# Fitting a Nanobody to a Helical Face of a Bacterial Deaminase

## The starting design

The target is a bacterial 2-iminobutanoate/2-iminopropanoate deaminase, an enzyme that clears reactive imine and enamine intermediates of amino acid metabolism. The binder is a nanobody, and residues are numbered sequentially along each chain as shown.

Target sequence: MVRKVYNAEGVAASGPYSHAVDAGEFVYFSGQTAMNTIDGPDLTGNIAAQTEQCFNNLFKVMAEADVTSEDVVKVNVYLTTMKNFDAMNEVYKTLFQAPYPARTCVAVLELPLGAEVEIEIVAKK

Starting nanobody sequence: QVQLVESGGGSVQAGGSLRLSCAASGSLSDNVIVGWFRQAPGKEREGVAALINRFDVAYYANSVKGRFTVSLDNAKNTVYLQMNSLKPEDTALYYCAAYENVRGAPLREKYVDYWGQGTQVTVSA

The two are predicted to dock like this:
């Protein structure tokens, strides 16, 4: 079996992963941080801006996979502290409408590249 | 309330180019999705190109990828569709569309809030 994959220009691909994998009915996306943005600004400490950039990166990959926010069925949000939840959520709520995708939001010990927000999605074709 | 008025349609020989314009009356927000649909005789209206302005992410129907480019000039409040390498199969009535919420579905009619009246494009062999 050869994986059908999607990769977007402007989003870094510097490791042993694809930006998304097409699994037939569902598309699975790698998690995105603001630090995955090629030539992006340093957004350390700015949770809203990091969240915005995570979604910008995901929307670039979604366009390659021909899926939209309406097709998203699961979102995983990884923070480095739950104190950042409200700042993340203010951006998040502008990107989806009812009925909402399923969501998990947790705080983890650390994220790659000094990121404070990482977001991954699953979409249904 | 936004009104959309298309222009730039006409007749062209195969291999030629046209640029469609769509003037919007009223302000389009940064969150807008703008795009183009077309309806050929005897066929259902289909999405051609759409732009999520907030992220500068474009979606294209497979039949037009690499030939058509959608853009928005925020200063002129005008949506463009640059159509290159035109084929007889591109003959259709072209509609400008806007959806004032990034949470919509580019290339799909479901959440379109505003439609233009259409401009005819005819491509002769």
């Amino acid at each position: 079996m050869v994986r059908k994959v999607y990769n977007a220009e402007g989003v870094a691909a510097s490791g042993p992963y694809s930006h998304a994998v097409d699994a037939g009915e569902f598309v699975y996306f790698s998690g995105q941080t603001a630090m995955n943005t090629i030539d992006g600004p340093d957004l350390t400490g700015n949770i809203a801006a990091q969240t915005e950039q995570c979604f910008n990166n995901l929307f670039k990959v979604m366009a390659e996979a021909d899926v939209t926010s309406e097709d998203v069925v699961k979102v995983n949000v990884y923070l480095t502290t739950m104190k950042n939840f409200d700042a993340m959520n203010e951006v998040y709520k502008t990107l989806f409408q009812a009925p909402y995708p399923a969501r998990t939001c947790v705080a983890v010990l650390e994220l790659p590249l000094g990121a404070e927000v990482e977001i991954e999605i699953v979409a249904k074709k | 309330q936004v009104q959309l008025v298309e222009s730039g349609g006409g007749s062209v020989q195969a291999g030629g180019s046209l640029r469609l314009s769509c003037a919007a009356s009223g302000s389009l927000s940064d969150n807008v999705i703008v795009g183009w649909f077309r309806q050929a005789p005897g066929k259902e209206r289909e999405g051609v190109a759409a732009l999520i302005n907030r992220f500068d992410v474009a979606y294209y129907a497979n039949s037009v990828k690499g030939r058509f480019t959608v853009s928005l000039d925020n200063a002129k409040n005008t949506v463009y569709l640059q159509m290159n390498s035109l084929k007889p199969e591109d003959t259709a009535l072209y509609y400008c569309a806007a959806y004032e919420n990034v949470r919509g579905a580019p290339l799909r009619e479901k959440y379109v809030d505003y439609w233009g009246q259409g401009t005819q494009v005819t491509v002769s062999a």

The modelled nanobody sat on a surface built from target helices and the loops beside them. From CDR2, binder F55 packed among the target's E52, F55, N56, F59 and L95, while I52 and V57 rested on target F59. Binder R54 formed a salt bridge with E52 and a hydrogen bond to T94, and Y59 packed on A63 and T68 and hydrogen-bonded to the backbone of V67. From CDR3, R103 lay across T94 to Q97, P106 met T68, R108 paired with D71, and K110 and Y111 both engaged E70.

The structures and the effects described here were all computed from modelled interfaces, not measured by experiment. Whether any of these designs truly binds is unknown.

## R103L

This mutant changed one CDR3 residue, R103, which packed on the target's T94, L95, F96 and Q97. Leucine removed its charge. The replacement was predicted to strengthen binding, and it was carried forward. L103 still packed on L95, F96 and Q97, though no longer on T94, and binder Y59 gained packing on V67. A nonpolar side chain probably suits L95 and F96.

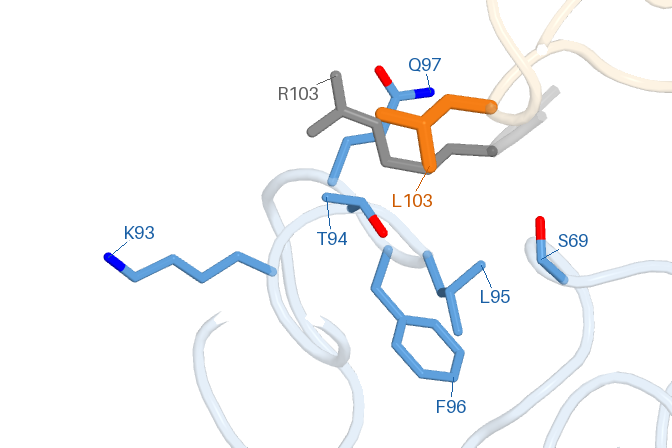
Close-up of R103L, with the old side chain gray, the new one orange and target residues including L95, F96 and Q97 in blue. Dashes in these pictures mark polar contacts in a single prediction; the description keeps to bonds found in a majority of the models.

## V57I/L103N/Y111S

Three binder residues changed together. V57 in CDR2 packed on target F59 and K60; in CDR3, L103 packed on L95, F96 and Q97, and Y111 hydrogen-bonded to E70. Computed binding went down sharply, so the R103L design remained the running best. The model gave no reliable placement for the new side chains. Polar N103 probably suited L95 and F96 less well than leucine, but the three effects cannot be separated.

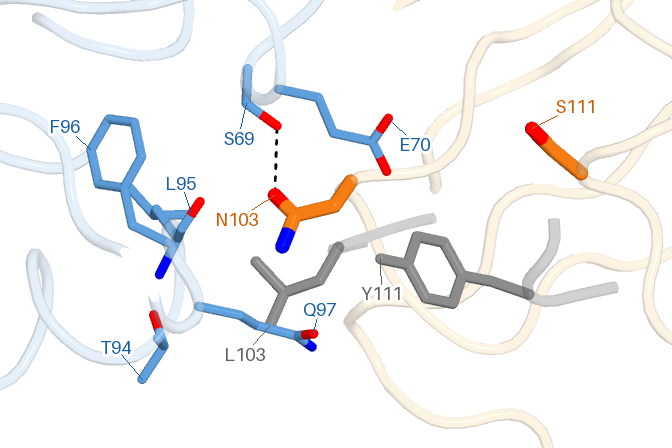
Close-up of L103N and Y111S near target residues E70, L95, F96 and Q97.

## D30R/G104V

Neither D30 in CDR1 nor G104 in CDR3 had a steady contact with the target in the running best. Arginine reversed the charge at 30, and valine added a side chain at 104. Together they were predicted to destabilize the complex, and the pair was dropped. R30 did form a salt bridge with target E52, while V104 made only slight contact with E70. These contacts do not explain the loss.

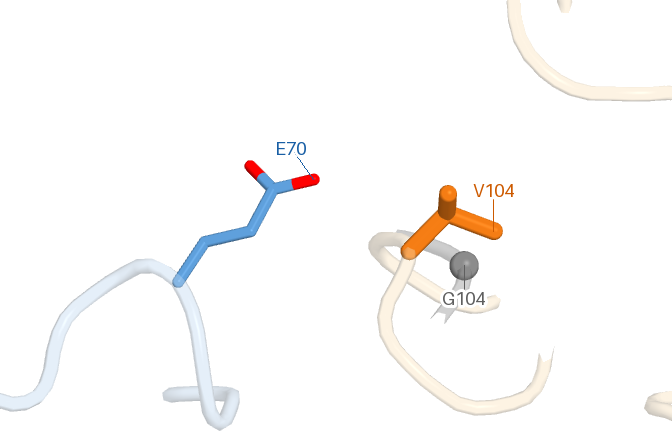
Close-up of G104V beside target residue E70.

## D30R/V102L

D30R returned, this time with V102L in CDR3. D30 still lacked a steady contact, and V102 only grazed target T94. This mutant was predicted to improve binding and became the running best. R30 again paired with E52, and L102 packed on L95, while neighboring L103 gave up its own contact there. Leucine's larger nonpolar side chain may fill the space by L95 better than valine's, although the pair was not split.

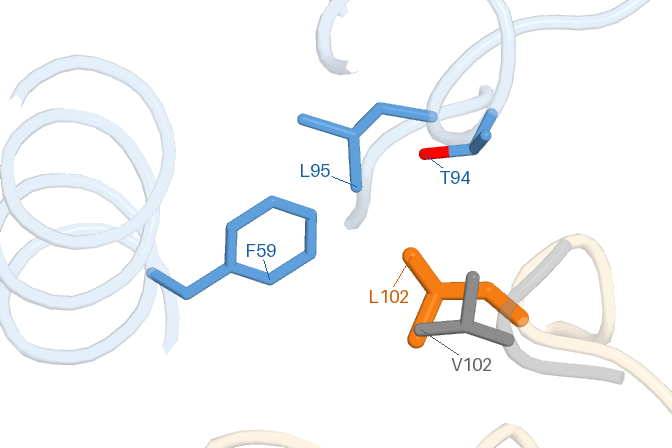
Close-up of V102L near target residues F59, T94 and L95.

## V57L/A105M

Both replacements enlarged a nonpolar side chain. V57 packed on the target's F59 and K60, and A105, in CDR3, lightly touched T68 and E70. The pair was predicted to weaken binding greatly, leaving the running best unchanged. Neither new residue could be placed with confidence. The added bulk may have been hard to accommodate, but at which position is unresolved.

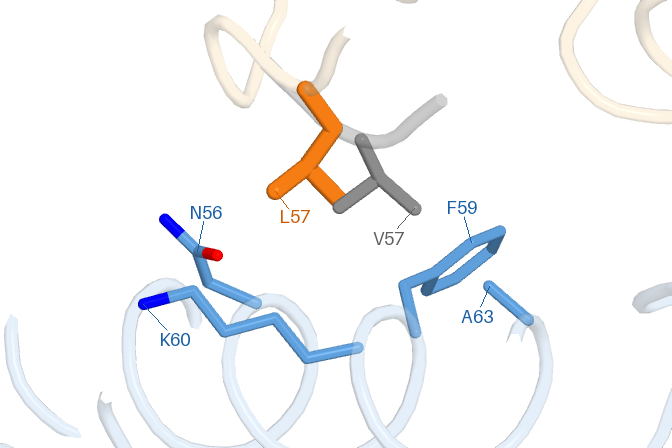
Close-up of V57L near target residues N56, F59, K60 and A63.

## L103R/G104V/A105G

This CDR3 mutant restored arginine at 103, where leucine packed on target F96 and Q97. It also placed valine at 104, which had no steady contact, and glycine at 105, where alanine lightly touched T68 and E70. Computed binding went down, and the triple was set aside. Yet R103 packed across T94 to Q97, with hydrogen bonds from its backbone to S69 and from its side chain to the backbone of T94. V104 and G105 made only light contacts. The richer set of contacts does not account for the decline.

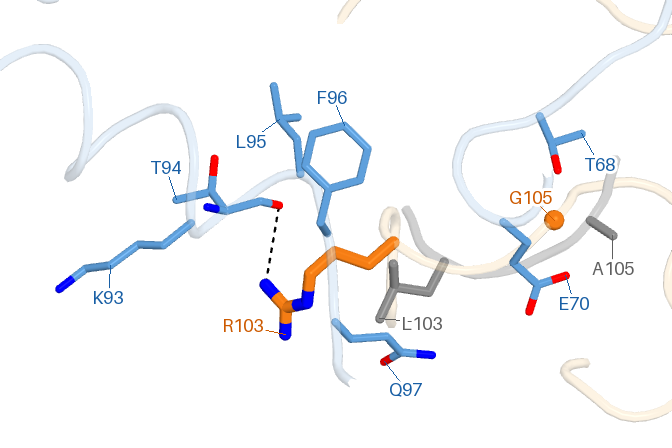
Close-up of L103R and A105G near target residues T68, E70, T94, L95, F96 and Q97.

## I52V/F55I/L102F/Y111F

Four binder residues changed at once. I52 packed on target F59; F55 packed among E52, F55, N56, F59 and L95; L102 packed on L95; and Y111 packed on E70 and hydrogen-bonded to it. The mutant was predicted to destabilize the complex severely, and the running best stood. No dependable contacts could be assigned to the new residues. Y111F removed the hydroxyl needed for the side-chain hydrogen bond to E70, one plausible cost among four untested separately.

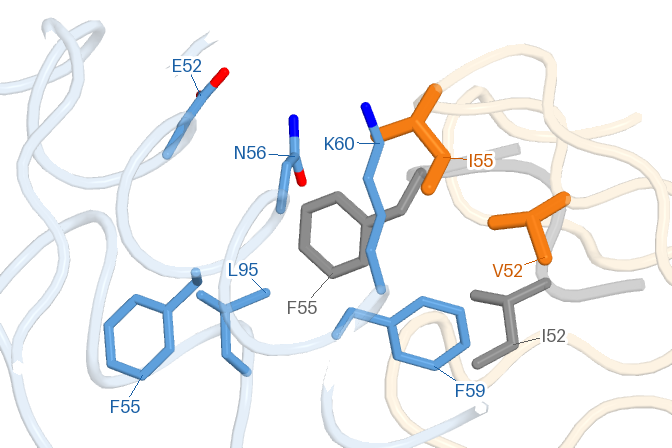
Close-up of F55I and I52V near target residues E52, F55, N56, F59 and L95.

## L103R/G104V/K110E

L103R and G104V appeared again, now with K110E. L103 packed on target F96 and Q97, G104 had no steady contact, and K110 formed a salt bridge with E70. This combination was predicted to stabilize the complex, and all three replacements were carried forward. R103 made the same contacts as in the earlier triple, V104 brushed E70 and Q97, and A105 now packed on T68. E110 lost the salt bridge, as expected for two like charges. Since R103 made identical contacts in a weaker mutant, they cannot explain the gain alone.

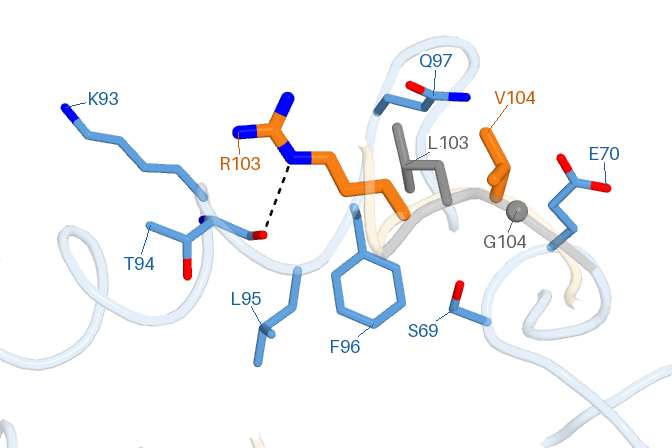
Close-up of L103R and G104V near target residues S69, E70, T94, L95, F96 and Q97.

## R54N/R103M/Y111S

In the running best, R54 bridged to target E52 and hydrogen-bonded to T94. R103 spanned T94 to Q97, with hydrogen bonds to S69 and the T94 backbone, and Y111 engaged E70. With all three replaced, computed binding fell by a wide margin, and the mutant was discarded. The new side chains had no trustworthy positions. Neutral N54 cannot form a salt bridge with E52, a likely contributor, though not an isolated one.

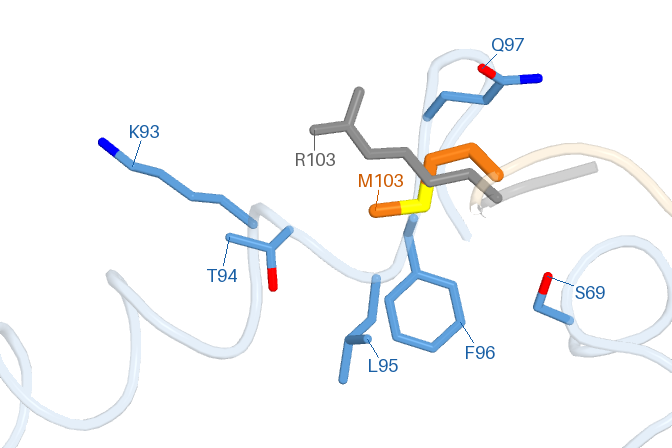
Close-up of R103M, laid onto the earlier design's pose, near target residues S69, T94, L95, F96 and Q97.

## R54W/N101E/R103A/Y111H

This mutant again altered R54, R103 and Y111, whose contacts were unchanged, and added N101E in CDR3, where asparagine hydrogen-bonded to target Q97. It was predicted to impair binding badly, and nothing was kept. No replacement settled into a credible contact. Tryptophan, like asparagine, lacks the charge to pair with E52, but the other three changes may have contributed too.

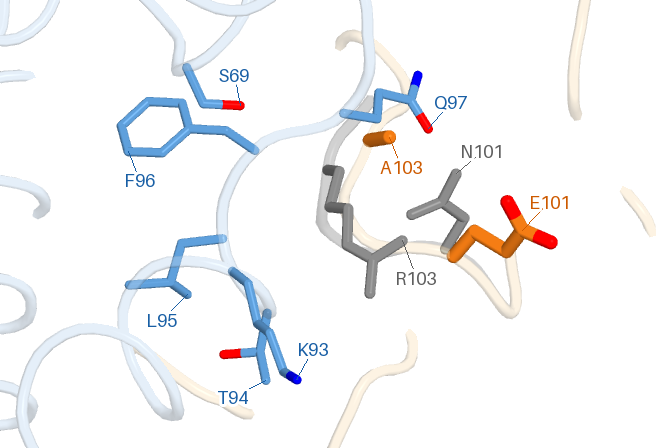
Close-up of R103A and N101E, laid onto the earlier design's pose, near target residues T94, L95, F96 and Q97.

## I52D/V57Q/A105L/Y111R

Here I52 packed on target F59, V57 on F59 and K60, A105 on T68, and Y111 on E70 with a hydrogen bond. The four replacements were predicted to weaken binding drastically, so the running best held. None of them could be located reliably. D52 and Q57 set polar groups against the aromatic F59, a plausible mismatch, though the mutant does not show which change mattered most.

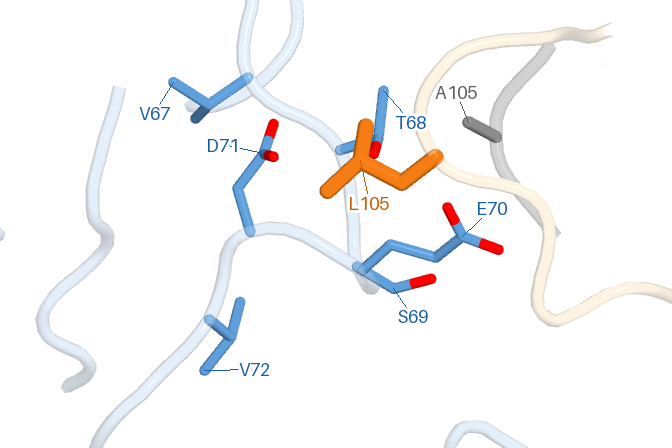
Close-up of A105L, laid onto the earlier design's pose, near target residues T68, S69, E70 and D71.

## I52L/Y59L/Y111N

I52 packed on target F59. Y59 packed on A63, V67 and T68 and hydrogen-bonded to the V67 backbone, while Y111 engaged E70. A large loss of binding was predicted, and the mutant was rejected. The new contacts could not be defined. Leucine at 59 has no polar group to replace tyrosine's hydrogen bond, which may be part of the cause.

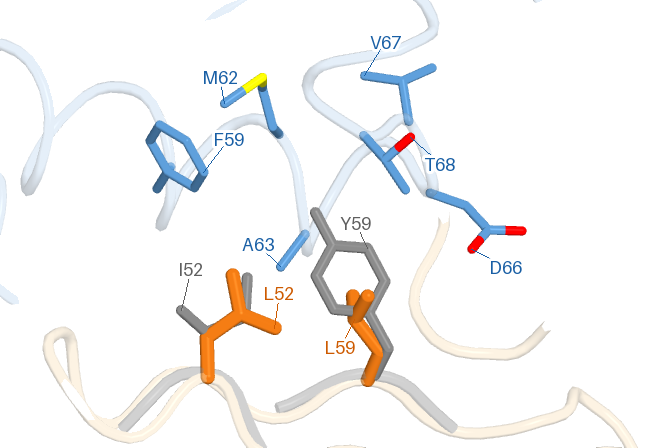
Close-up of Y59L and I52L, laid onto the earlier design's pose, near target residues F59, A63, V67 and T68.

## A105G

This single replacement removed the small side chain of A105, which packed on target T68. On its own, it was predicted to destabilize the complex strongly, and alanine stayed. G105 made a backbone hydrogen bond to E70, and binder R108 gained a salt bridge with E70. Losing the methyl group's contact with T68 may have cost something, but the contacts do not explain so large a drop.

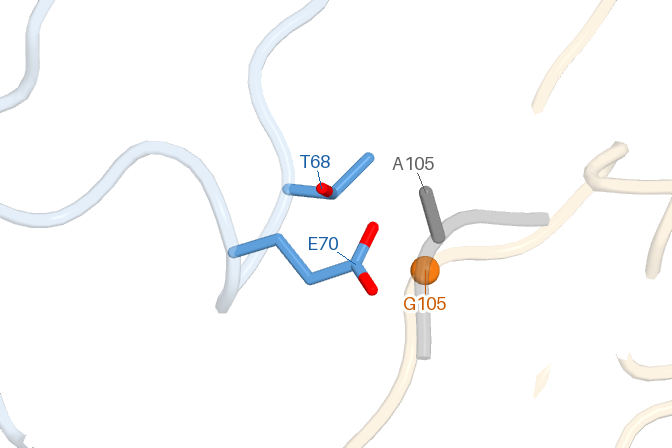
Close-up of A105G near target residues T68 and E70.

## F55L

Another single replacement tested binder F55, which packed among the target's E52, F55, N56, F59 and L95. Computed binding dropped steeply, and phenylalanine was retained. L55 had no well-defined placement. With no other edit present, the loss belongs to this change: leucine is nonpolar too, but it lacks the aromatic ring that probably suits this pocket.

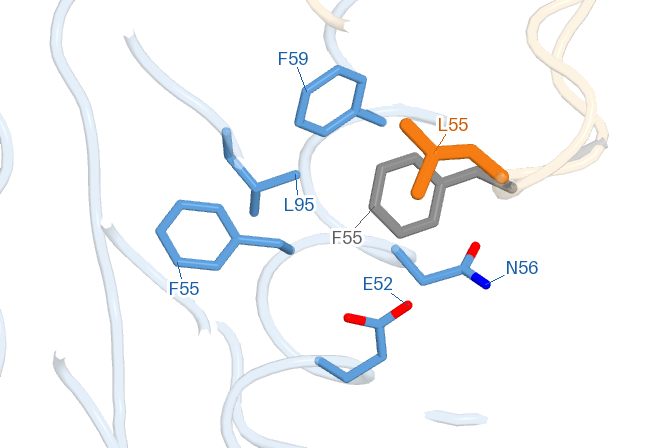
Close-up of F55L, laid onto the earlier design's pose, near target residues E52, F55, N56, F59 and L95.

## N31D/I33T/A105G/Y111D

A105G returned with three companions. N31 and I33 in CDR1 had no steady target contacts, A105 packed on T68, and Y111 packed on E70 and hydrogen-bonded to it. The group was predicted to strengthen binding and became the running best. D31, T33 and D111 made no steady contacts, and G105 only skimmed T68. Elsewhere, R103 gained a salt bridge with E70 and the F55 backbone a hydrogen bond to N56, while I52 lost its packing on F59. The new R103 charge pair may outweigh what was lost, but no single replacement can be credited.

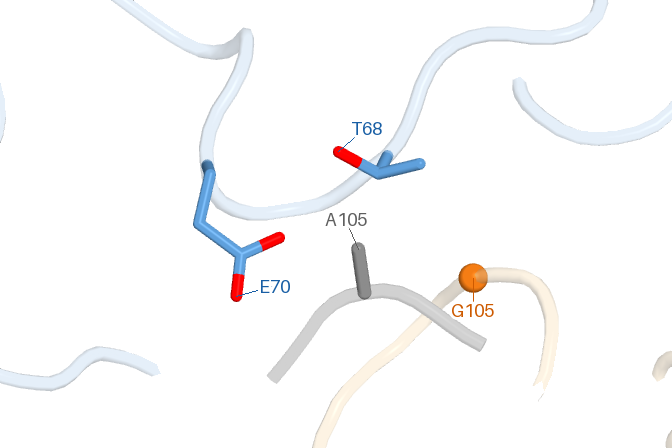
Close-up of A105G near target residues T68 and E70.

## F55L/Y59K/P106K

F55 now packed on the target's E52, N56, F59 and L95, with its backbone hydrogen bond to N56. Y59 packed on A63 and V67 and hydrogen-bonded to the V67 backbone, and P106 barely met T68. The three replacements were predicted to impair binding severely, and the running best was left as it was. None gained a confident contact. The loss of the F55 ring is again a likely factor, alongside a charged K59 facing nonpolar A63 and V67.

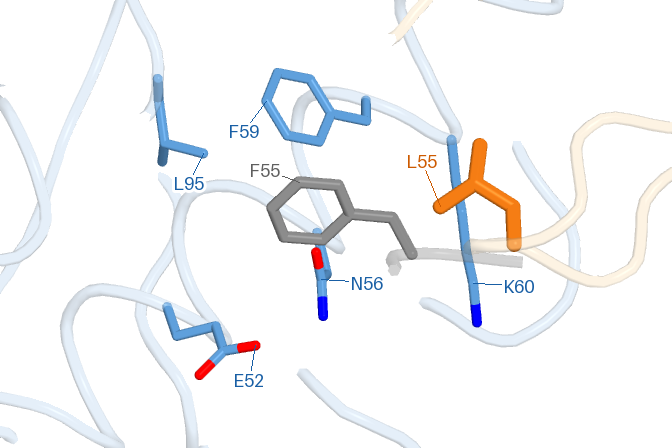
Close-up of F55L near target residues E52, N56, F59, K60 and L95.

## The final design

The overall best was the N31D/I33T/A105G/Y111D mutant, built on the earlier accepted changes. Its binding was predicted to be far stronger than the starting design's.

Final nanobody sequence: QVQLVESGGGSVQAGGSLRLSCAASGSLSRDVTVGWFRQAPGKEREGVAALINRFDVAYYANSVKGRFTVSLDNAKNTVYLQMNSLKPEDTALYYCAAYENLRVGPLREEDVDYWGQGTQVTVSA

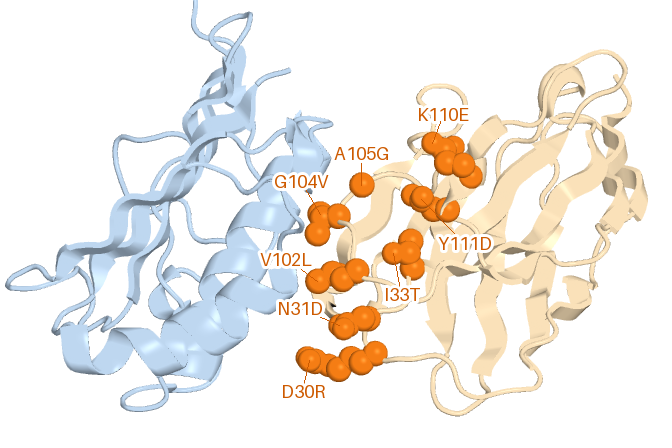
The whole final complex, with the target pale blue, the binder pale orange and the side chains that differ from the start shown as orange spheres.

## What this target wants from a binder

The predictions favor an aromatic anchor at binder position 55, set among target residues E52, N56, F59 and L95. This is the clearest lesson, because leucine alone caused a large predicted loss. Around it, they favor positive charge facing E52, from R54 and R30. Both mutants that neutralized R54 fared far worse, though always with other changes, and R30 appeared in both a weaker and a stronger mutant.

V57 on F59 and K60, and Y59 by A63 and V67, are best left alone: every mutant that changed them lost heavily, but never through that change in isolation. In CDR3, L102 suits L95. Position 103 depends on its surroundings, since leucine helped at first and arginine later served in better designs, finally pairing with E70. R108 also paired with E70 in the final model, which suggests that positive charge is useful there.

Other positions call for caution. G104V appeared in both weaker and stronger mutants, and finally packed on F59, M62 and S69. Glycine at 105 was harmful alone yet present in the best design, while larger residues there appeared only in mutants that failed badly. Y111 tolerated aspartate in one combination, whereas its other replacements all accompanied large losses. What the predictions advise against is losing the ring at 55, and, less certainly, removing the charge at 54 or placing polar groups against F59.